A tryptophan stands midway along a largely hydrophobic helical stretch of our target, a methyltransferase type 11 domain-containing protein. Against that stretch we have a helical minibinder of 86 residues.

Here is the target: MNTFKKSEPWYATEEIIRKYMTKARPYLCGRMLDAGCGNQRYKEMFKFDDYVGLEVNDRFRPDVVGDLRYMPFKNEEFDSILNNQVLEHIDDTHKVFSEFYRLLKPGGYLCITVPFISRIHEVPHDYWRISEYGIRYLFEKHGFKEIEITNMGGFLTTQAYLWQFWLWERLASNSLSRSIRKPLMWIGNHIFLFLHCIDRDRSTPFNYIAIGKKFSSMV

And here is the starting binder: SFEDFLKSLLNEDGTLSKAKVKELFDKLNEALDKFEESGDEDAYEDVLEKMFKALVMFGIKGGFSPEDAKKFAKMMKDFFKAHGNM

The two are predicted to dock like this:
């Protein structure tokens, strides 16, 4: 399931994100769009009738190559949409949310995950760190209801995340430091998951998962 | 034998050899790769042993007494042995 090794810096982060993504399983069903699918790392986690991966970069070989701001699908085509770790890279978040709403059938669900207390990455295409209130505002502004927002981690988790990636990047400069960083990441990933396990803080999360529903005409 | 291990990391003039320290970490990386592929208990014990040696070396280089460096490294080894399958 997790394709990263414990000697790699992404392992604990991926374990944590996958754990929170299980909260989306009941909602991501039917004809499912994976908007910004990348390597489709999370496809196997969900039970869908039909899956469509959309990605702007054709090197990922998605089912459809396209821009999230102008998605080439019909109105109300999908039962559910996943947007995992993508929104922070899109300049016009309102346009993307209006497209999500357009593409969902009534009663359909949108699930997003986004960084909050996280380092800048993918320079210069890293525009947003959106608080839980900003996420709620975007969902409500675009007509979504029954909005559930969950914090991923807190003080201990976020500190471990920040130290892990800082150390990985700093130990890349020569062959000795590259030899040291793999065992250090192995130690670090175990400590990271332990700290997350005992973390009770919810005010300083490194990520959010948010789920919202398109208005249903049912009574 | 631990004293022999420490001597194995030194140049003739008593300074730490960057090449021998790198060799230590290359062997630790090989042990990690083997354990991550197999999940074998013997492979995991090899990782723990090599990691212990690396931690002692860093402690001494950082100015800790050999006794304190070994104490800390033992504590870390015991932690990973107890929690290594988390």
């Amino acid at each position: 399931m997790n394709t990263f090794k414990k000697s790699e810096p992404w392992y604990a982060t991926e374990e944590i994100i996958r754990k929170y993504m299980t909260k989306a399983r009941p909602y991501l069903c039917g004809r499912m769009l994976d908007a910004g699918c990348g390597n489709q790392r999370y496809k196997e986690m969900f039970k869908f009738d039909d899956y469509v991966g959309l990605e702007v970069n054709d090197r990922f070989r998605p089912d459809v190559v396209g821009d999230l701001r102008y998605m080439p699908f019909k109105n109300e085509e999908f039962d559910s949409i996943l947007n995992n770790q993508v929104l922070e890279h899109i300049d016009d978040t309102h346009k993307v949310f209006s497209e999500f709403y357009r593409l969902l059938k009534p009663g359909g669900y949108l699930c997003i995950t986004v960084p909050f207390i996280s380092r800048i990455h993918e320079v210069p295409h890293d525009y947003w760190r959106i608080s839980e209130y900003g996420i709620r505002y975007l969902f409500e502004k675009h007509g979504f209801k029954e909005i559930e927002i969950t914090n991923m981690g807190g003080f201990l988790t976020t500190q471990a995340y920040l130290w892990q990636f800082w150390l990985w990047e700093r130990l890349a400069s020569n062959s000795l430091s590259r030899s040291i960083r793999k065992p250090l990441m192995w130690i670090g990933n175990h400590i990271f998951l332990f700290l997350h396990c005992i973390d009770r803080d919810r005010s300083t999360p490194f990520n959010y998962i948010a789920i919202g529903k398109k208005f249903s005409s049912m009574v | 034998s631990f004293e022999d291990f420490l001597k194995s990391l030194l140049n003739e003039d008593g300074t730490l050899s960057k090449a021998k320290v790198k060799e230590l970490f290359d062997k630790l990386n090989e042990a990690l790769d083997k354990f991550e592929e197999s999940g074998d208990e013997d492979a995991y014990e090899d990782v723990l042993e090599k990691m212990f040696k690396a931690l002692v070396m860093f402690g001494i280089k950082g100015g800790f007494s050999p006794e304190d460096a070994k104490k800390f490294a033992k504590m870390m080894k015991d932690f990973f042995k107890a929690h290594g399958n988390m």

Every structure, and every verdict on whether binding rises, falls or holds, is computed rather than measured.

At the outset, the binder's helix 2 runs along the target from Ser175 to that tryptophan, Trp186. Helices 3 and 4 also touch this stretch, and the binder's tail reaches a target loop at Lys6.

## Step 1: Met51 and Gly84

We begin with tryptophan in place of Met51 and glutamine in place of Gly84. Met51, in helix 3, rests on the target's Ile187, while the backbone of Gly84, in the tail, hydrogen-bonds to its His190.

The design ranks worse than the start, which remains the current lead. No reliable binding arrangement emerges, perhaps because one or both larger side chains crowd the interface.

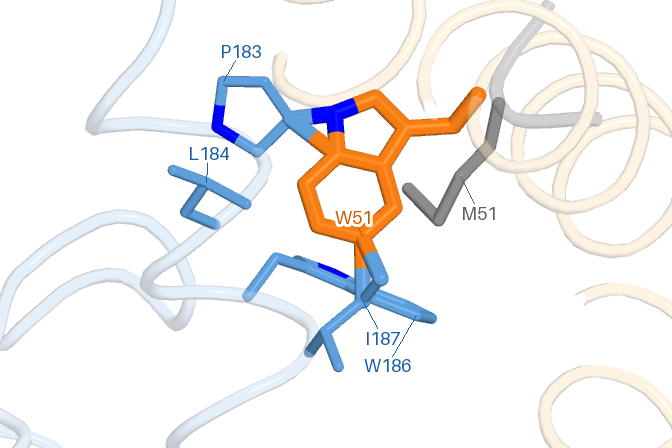
Tryptophan (orange) in place of the binder's Met51 (gray), with target residues Pro183, Trp186 and Ile187 in blue. Dashes in these pictures mark polar contacts in a single prediction; the description keeps to bonds found in a majority of the models.

## Step 2: Lys22, Tyr44 and Met51

Now take threonine in place of Lys22, phenylalanine in place of Tyr44 and isoleucine in place of Met51. Lys22, in helix 2, touches the target's Ser175 and Leu176; from helix 3, Tyr44 meets its Trp186 and Met51 its Ile187.

Predicted affinity is lower, and we drop all three. The binder's placement is uncertain. Threonine and isoleucine branch near the backbone and may fit a helix less well than the flexible originals.

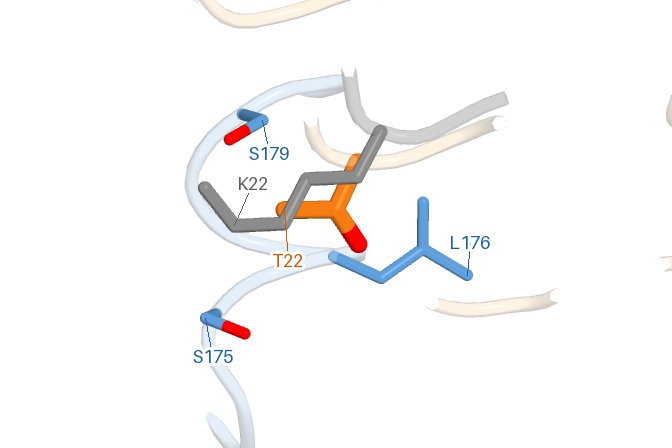
Threonine in place of Lys22, with the target's Ser175, Leu176 and Ser179.

## Step 3: Phe25, Asn29 and Leu32

Helix 2 receives tyrosine in place of Phe25, glutamate in place of Asn29 and methionine in place of Leu32. Phe25 covers the target's Ser179 and Ile180, and Leu32 its Pro183 and Trp186. Between them, Asn29 hydrogen-bonds to the target backbone at Ser179 and touches Lys182 and Pro183.

The combination is predicted to diminish binding, and yields no dependable complex. One plausible cause is that glutamate cannot donate a hydrogen bond to a backbone carbonyl as asparagine can.

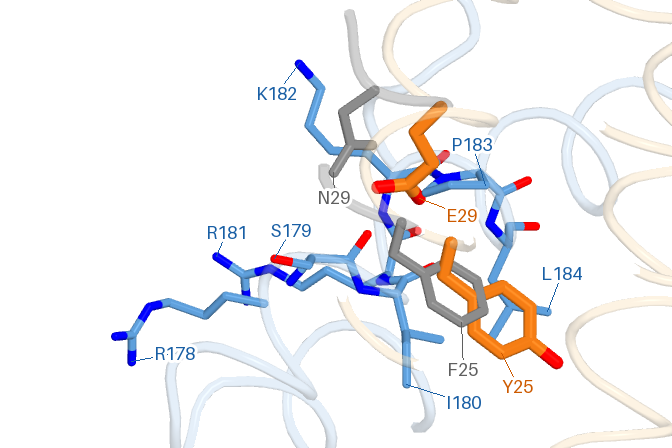
Glutamate in place of Asn29 and tyrosine in place of Phe25, overlaid on the earlier pose, with the target's Arg178 through Leu184.

## Step 4: Asp26 and Asp33

Consider serine in place of Asp26 and glutamate in place of Asp33, both in helix 2. Asp26 hydrogen-bonds to the target's Ser179, and Asp33 forms a salt bridge with its Lys182.

This pair ranks worse, so we stay with the start. With no trustworthy arrangement to inspect, we can only suspect that altered side-chain reach disturbs these polar contacts.

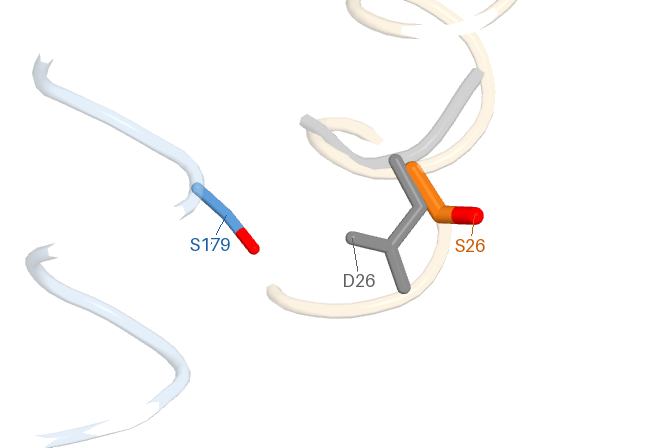
Serine in place of Asp26, overlaid on the earlier pose, with the target's Ser179.

## Step 5: Lys22 and Gly84

Here we have glutamine in place of Lys22 and alanine in place of Gly84. The lysine lies against the target's Ser175 and Leu176, and the glycine backbone bonds to its His190.

Predicted affinity is higher, and this becomes the current lead. Gln22 keeps the Leu176 contact and hydrogen-bonds to the target's Ser179, as the binder's Asp26 gives up that bond. Ala84 only grazes the target's Lys6. Elsewhere, the binder's Leu32 takes over from Asn29 against Lys182, and its Met51 and Phe79 reach the target's Pro183 and His190, respectively. Glutamine's amide may suit the serine hydroxyl, or alanine may steady the tail; we cannot separate the two.

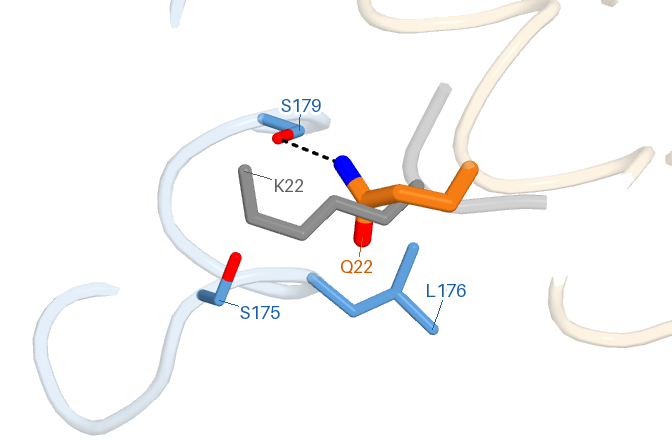
Glutamine in place of Lys22, with the target's Ser175, Leu176 and Ser179.

## Step 6: Phe25 and Phe79

Next come isoleucine in place of Phe25 and leucine in place of Phe79. In the current lead, Phe25 covers the target's Ser179, Ile180 and Pro183, while Phe79, in helix 4, meets its His190 and Phe194.

The design ranks far worse and cannot be placed with confidence. Both replacements remain hydrophobic, which suggests that a ring's breadth matters in at least one position.

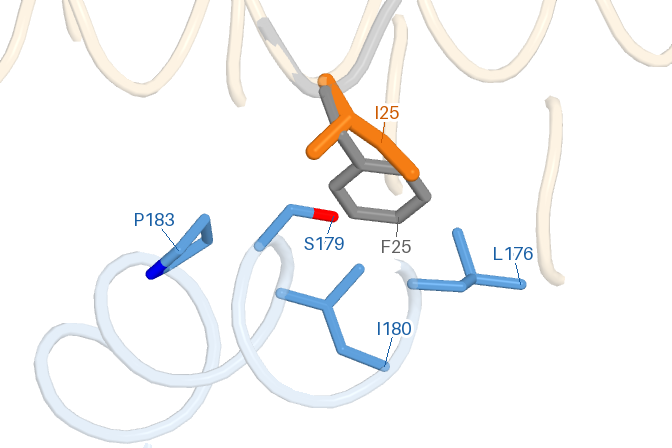
Isoleucine in place of Phe25, with the target's Leu176, Ser179, Ile180 and Pro183.

## Step 7: Glu36, Tyr44 and Met86

This step puts tyrosine in place of Glu36, phenylalanine in place of Tyr44 and leucine in place of Met86. Glu36, in helix 2, touches the target's Lys5 and hydrogen-bonds to its Ser7, backbone included. Tyr44 leans on the target's Trp186. Met86, ending the tail, touches the target's Leu193 and Phe194 and makes a backbone hydrogen bond to its Lys6.

Predicted affinity is far lower, with no convincing complex. Losing the carboxylate that holds the target's loop is one possible reason.

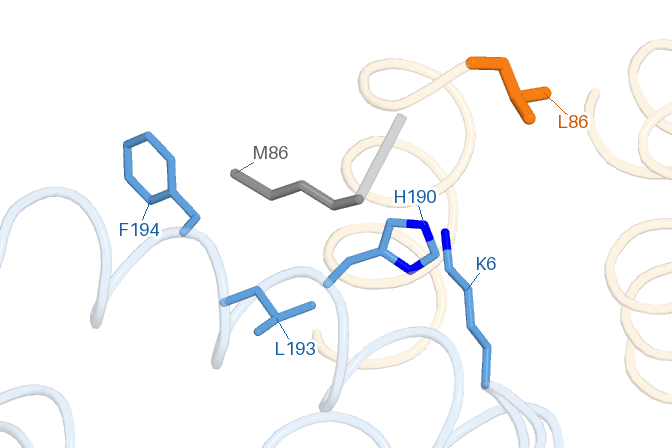
Leucine in place of Met86, overlaid on the earlier pose, with the target's Lys6, His190, Leu193 and Phe194.

## Step 8: Thr15, Glu36 and Met86

Now we have lysine in place of Thr15, arginine in place of Glu36 and glutamate in place of Met86. Thr15 sits in a loop without regular target contact; Glu36 holds the target's Ser7, and Met86 lies on its Leu193 and Phe194.

These are predicted to diminish binding sharply, leaving the geometry unresolved. Arginine may be repelled by the target's nearby lysines, and glutamate probably suits the hydrophobic patch poorly.

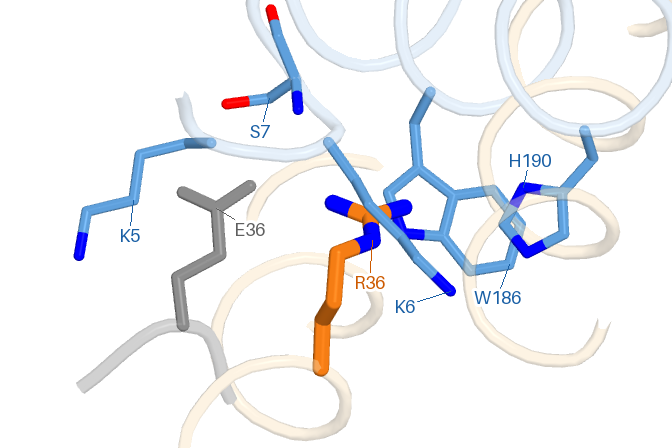
Arginine in place of Glu36, overlaid on the earlier pose, with the target's Lys5, Lys6, Ser7 and Trp186.

## Step 9: Leu28, Phe80 and Met86

Take methionine in place of Leu28, tryptophan in place of Phe80 and glycine in place of Met86. Leu28, in helix 2, touches the target's Pro183; Phe80, in helix 4, nestles among its Trp186, Ile187 and His190; Met86 covers its Leu193 and Phe194.

The result ranks far worse, and its contacts cannot be read reliably. Tryptophan could overfill its niche, while glycine removes a packing side chain altogether.

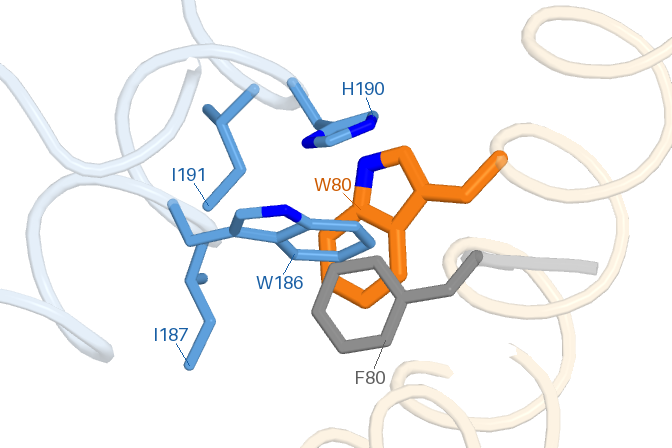
Tryptophan in place of Phe80, with the target's Trp186, Ile187, His190 and Ile191.

## Step 10: Gln22 and Leu32

Helix 2 gets aspartate in place of Gln22 and valine in place of Leu32. Gln22 engages the target's Leu176 and Ser179, and Leu32 fits against its Kys182, Pro183 and Trp186.

Predicted affinity is much lower, and the design from step 5 stays ahead. The variant finds no clear seat, possibly because the shorter side chains fall short of their partners.

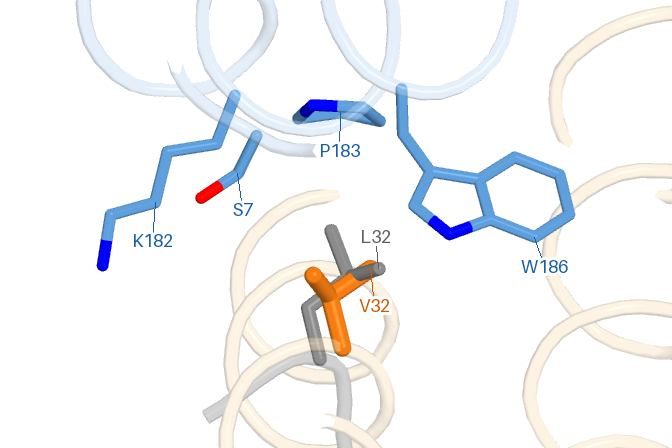
Valine in place of Leu32, with the target's Ser7, Lys182, Pro183 and Trp186.

## Step 11: Lys20, Asp40 and Lys74

Consider serine in place of Lys20, serine in place of Asp40 and threonine in place of Lys74. These sit in helix 2, a loop and helix 4, and none consistently touches the target.

The design ranks better and becomes the current lead. The new residues make no lasting target contact either, and the binder's Met86 loses its backbone bond to the target's Lys6. The contacts do not explain this gain.

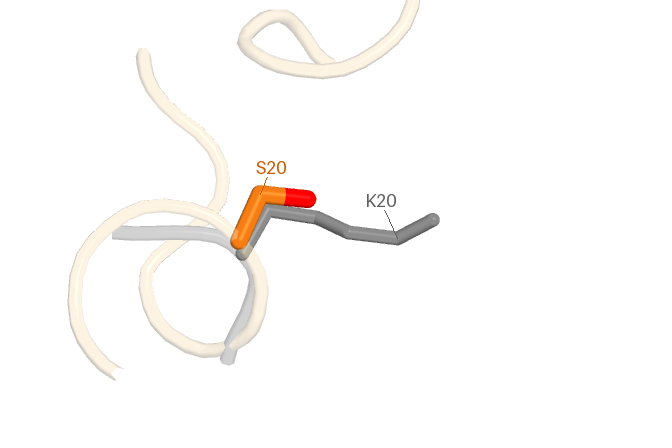
Serine in place of Lys20, with no target residue close enough to show.

## Step 12: Ser38 and Lys77

Next are threonine in place of Ser38, in helix 2, and isoleucine in place of Lys77, in helix 4. Neither original has a regular partner on the target.

The pair is predicted to boost binding, so we carry both forward. Neither newcomer engages the target steadily, and the binder's Tyr44 comes off Trp186. Again, the interface offers no explanation.

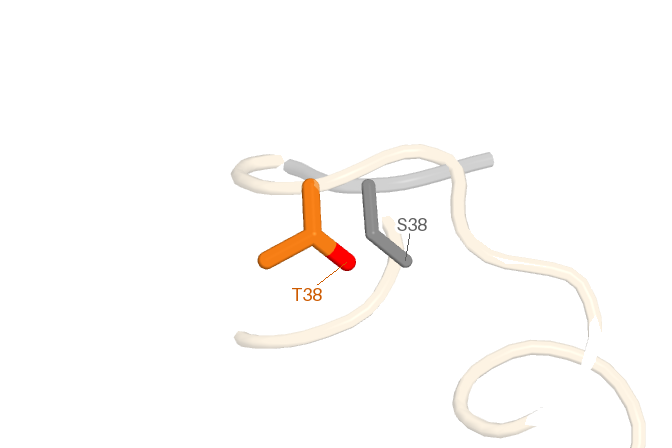
Threonine in place of Ser38, with no target residue near enough to draw.

## Step 13: Asn29 and Asp33

Here come tyrosine in place of Asn29 and glutamate in place of Asp33. Asn29 bonds to the target's Ser179 backbone and touches its Pro183; Asp33 pairs with its Lys182.

This ranks far worse than the current lead. Glu33 keeps the salt bridge, and Tyr29 lies on the target's Ser179, Lys182 and Pro183, but the backbone hydrogen bond is gone. Packing shifts elsewhere too, with the binder's Met51 leaving Pro183 and its Phe79 leaving His190. The lost bond and added bulk are plausible causes, though glutamate at 33 also features in the setback at step 4.

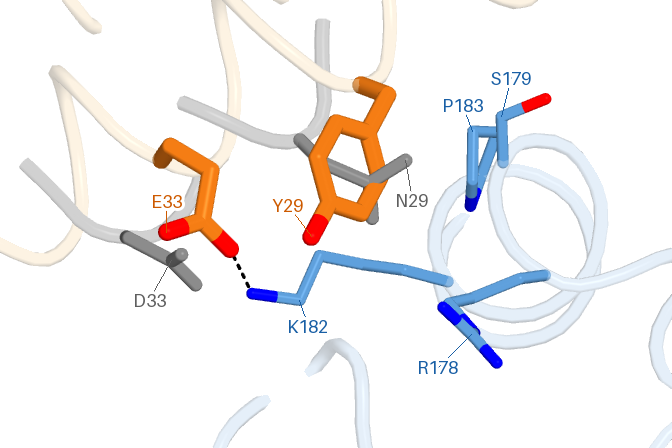
Tyrosine in place of Asn29 and glutamate in place of Asp33, with the target's Arg178, Ser179, Lys182 and Pro183.

## Step 14: Thr15 and Leu28

Now take serine in place of Thr15 and alanine in place of Leu28. The threonine has no persistent target contact, and the leucine rests on the target's Pro183.

Predicted affinity is essentially unchanged, and the current lead stands. Ser15 stays unengaged, while Ala28 still reaches the proline. Among other shifts, the binder's Leu55 and Met76 pick up the target's Ile187 and Ile191, as its Phe79 and His83 release the target's His190 and Phe194. Gains and losses may cancel.

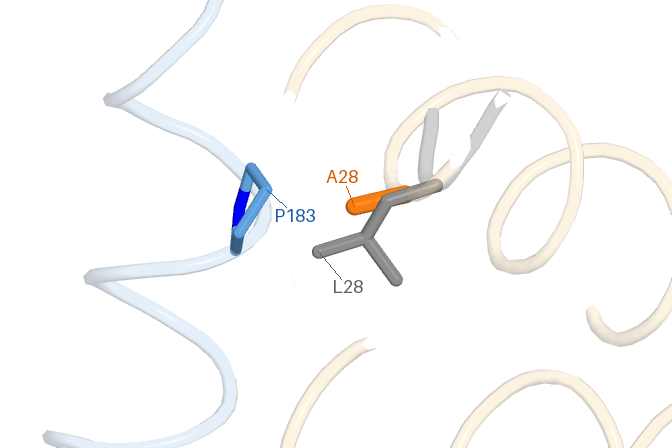
Alanine in place of Leu28, with the target's Pro183.

## Step 15: Phe80 and Ala84

This step puts valine in place of Phe80 and isoleucine in place of Ala84. Phe80 spans the target's Trp186, Ile187 and His190, and the Ala84 backbone by now hydrogen-bonds to its Lys6.

The design ranks worse and is set aside. Val80 retains Trp186 and His190 but misses Ile187. Ile84 merely brushes the target's Lys6 and His190, and Met86 slips off its Cys197. An underfilled niche, a displaced tail or both could be responsible.

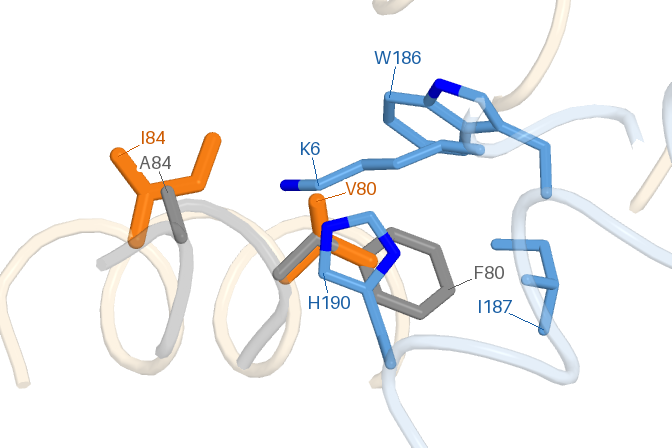
Valine in place of Phe80 and isoleucine in place of Ala84, with the target's Lys6, Trp186, Ile187 and His190.

## Step 16: Leu32 and Leu55

Consider phenylalanine in place of Leu32 and tryptophan in place of Leu55. Leu32 sits against the target's Lys182, Pro183 and Trp186, while Leu55, in helix 3, just skims its Ile187.

Together they are predicted to diminish binding greatly. No credible arrangement appears, perhaps because the large rings prevent close packing.

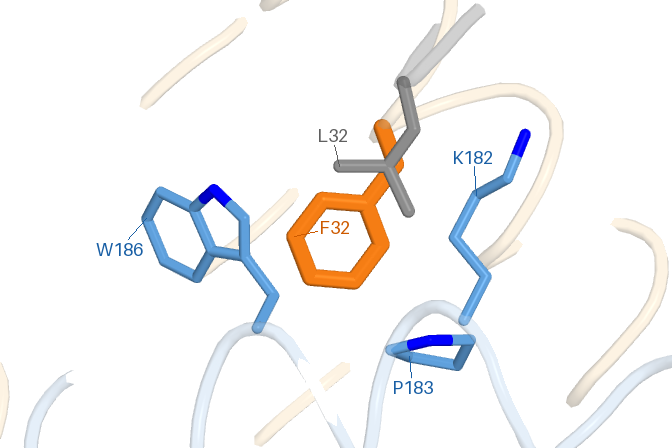
Phenylalanine in place of Leu32, with the target's Lys182, Pro183 and Trp186.

## What the site favors

The best design overall is the one from step 12, which ranks far better than the start. It carries Gln22 and Ala84, plus Ser20, Thr38, Ser40, Thr74 and Ile77, which have no regular target partners.

Here is its sequence: SFEDFLKSLLNEDGTLSKASVQELFDKLNEALDKFEETGSEDAYEDVLEKMFKALVMFGIKGGFSPEDAKKFATMMIDFFKAHANM

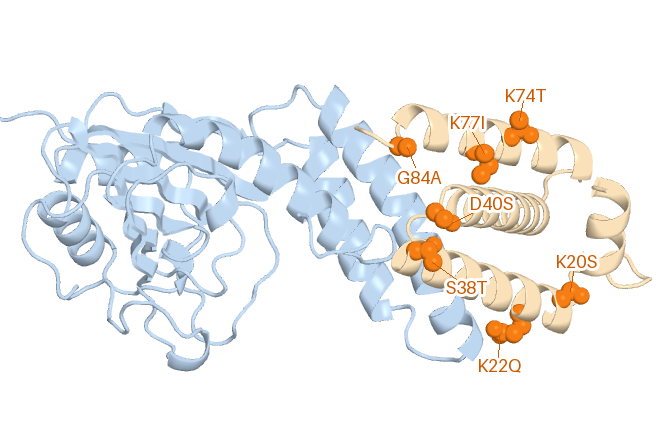
The whole final complex, with the target pale blue, the binder pale orange and side chains that differ from the start as orange spheres.

The predictions favor a closely fitted hydrophobic face along the target's helix. That means the binder's Phe25 ring over Ile180 and Pro183, its medium-sized Leu32 and flexible Met51 around Pro183 and Trp186, and its Phe80 across Trp186, Ile187 and His190. Val47 also meets the target's tryptophan, and Phe79, His83 and Met86 surround its Phe194. Binder position 28 appears to tolerate alanine.

They also favor matched polar groups alongside: amides at binder positions 22 and 29 for the target's Ser179, aspartate at 33 for its Lys182, and glutamate at 36 for its Ser7 and Lys182. A small residue seems to suit position 84.

Because the replacements come in groups, the cautions are inferences. Still, the predictions favor avoiding large rings at binder positions 29, 32, 51 and 55, smaller aliphatic side chains where the interface phenylalanines sit, positive charge at 36 and negative charge at 86.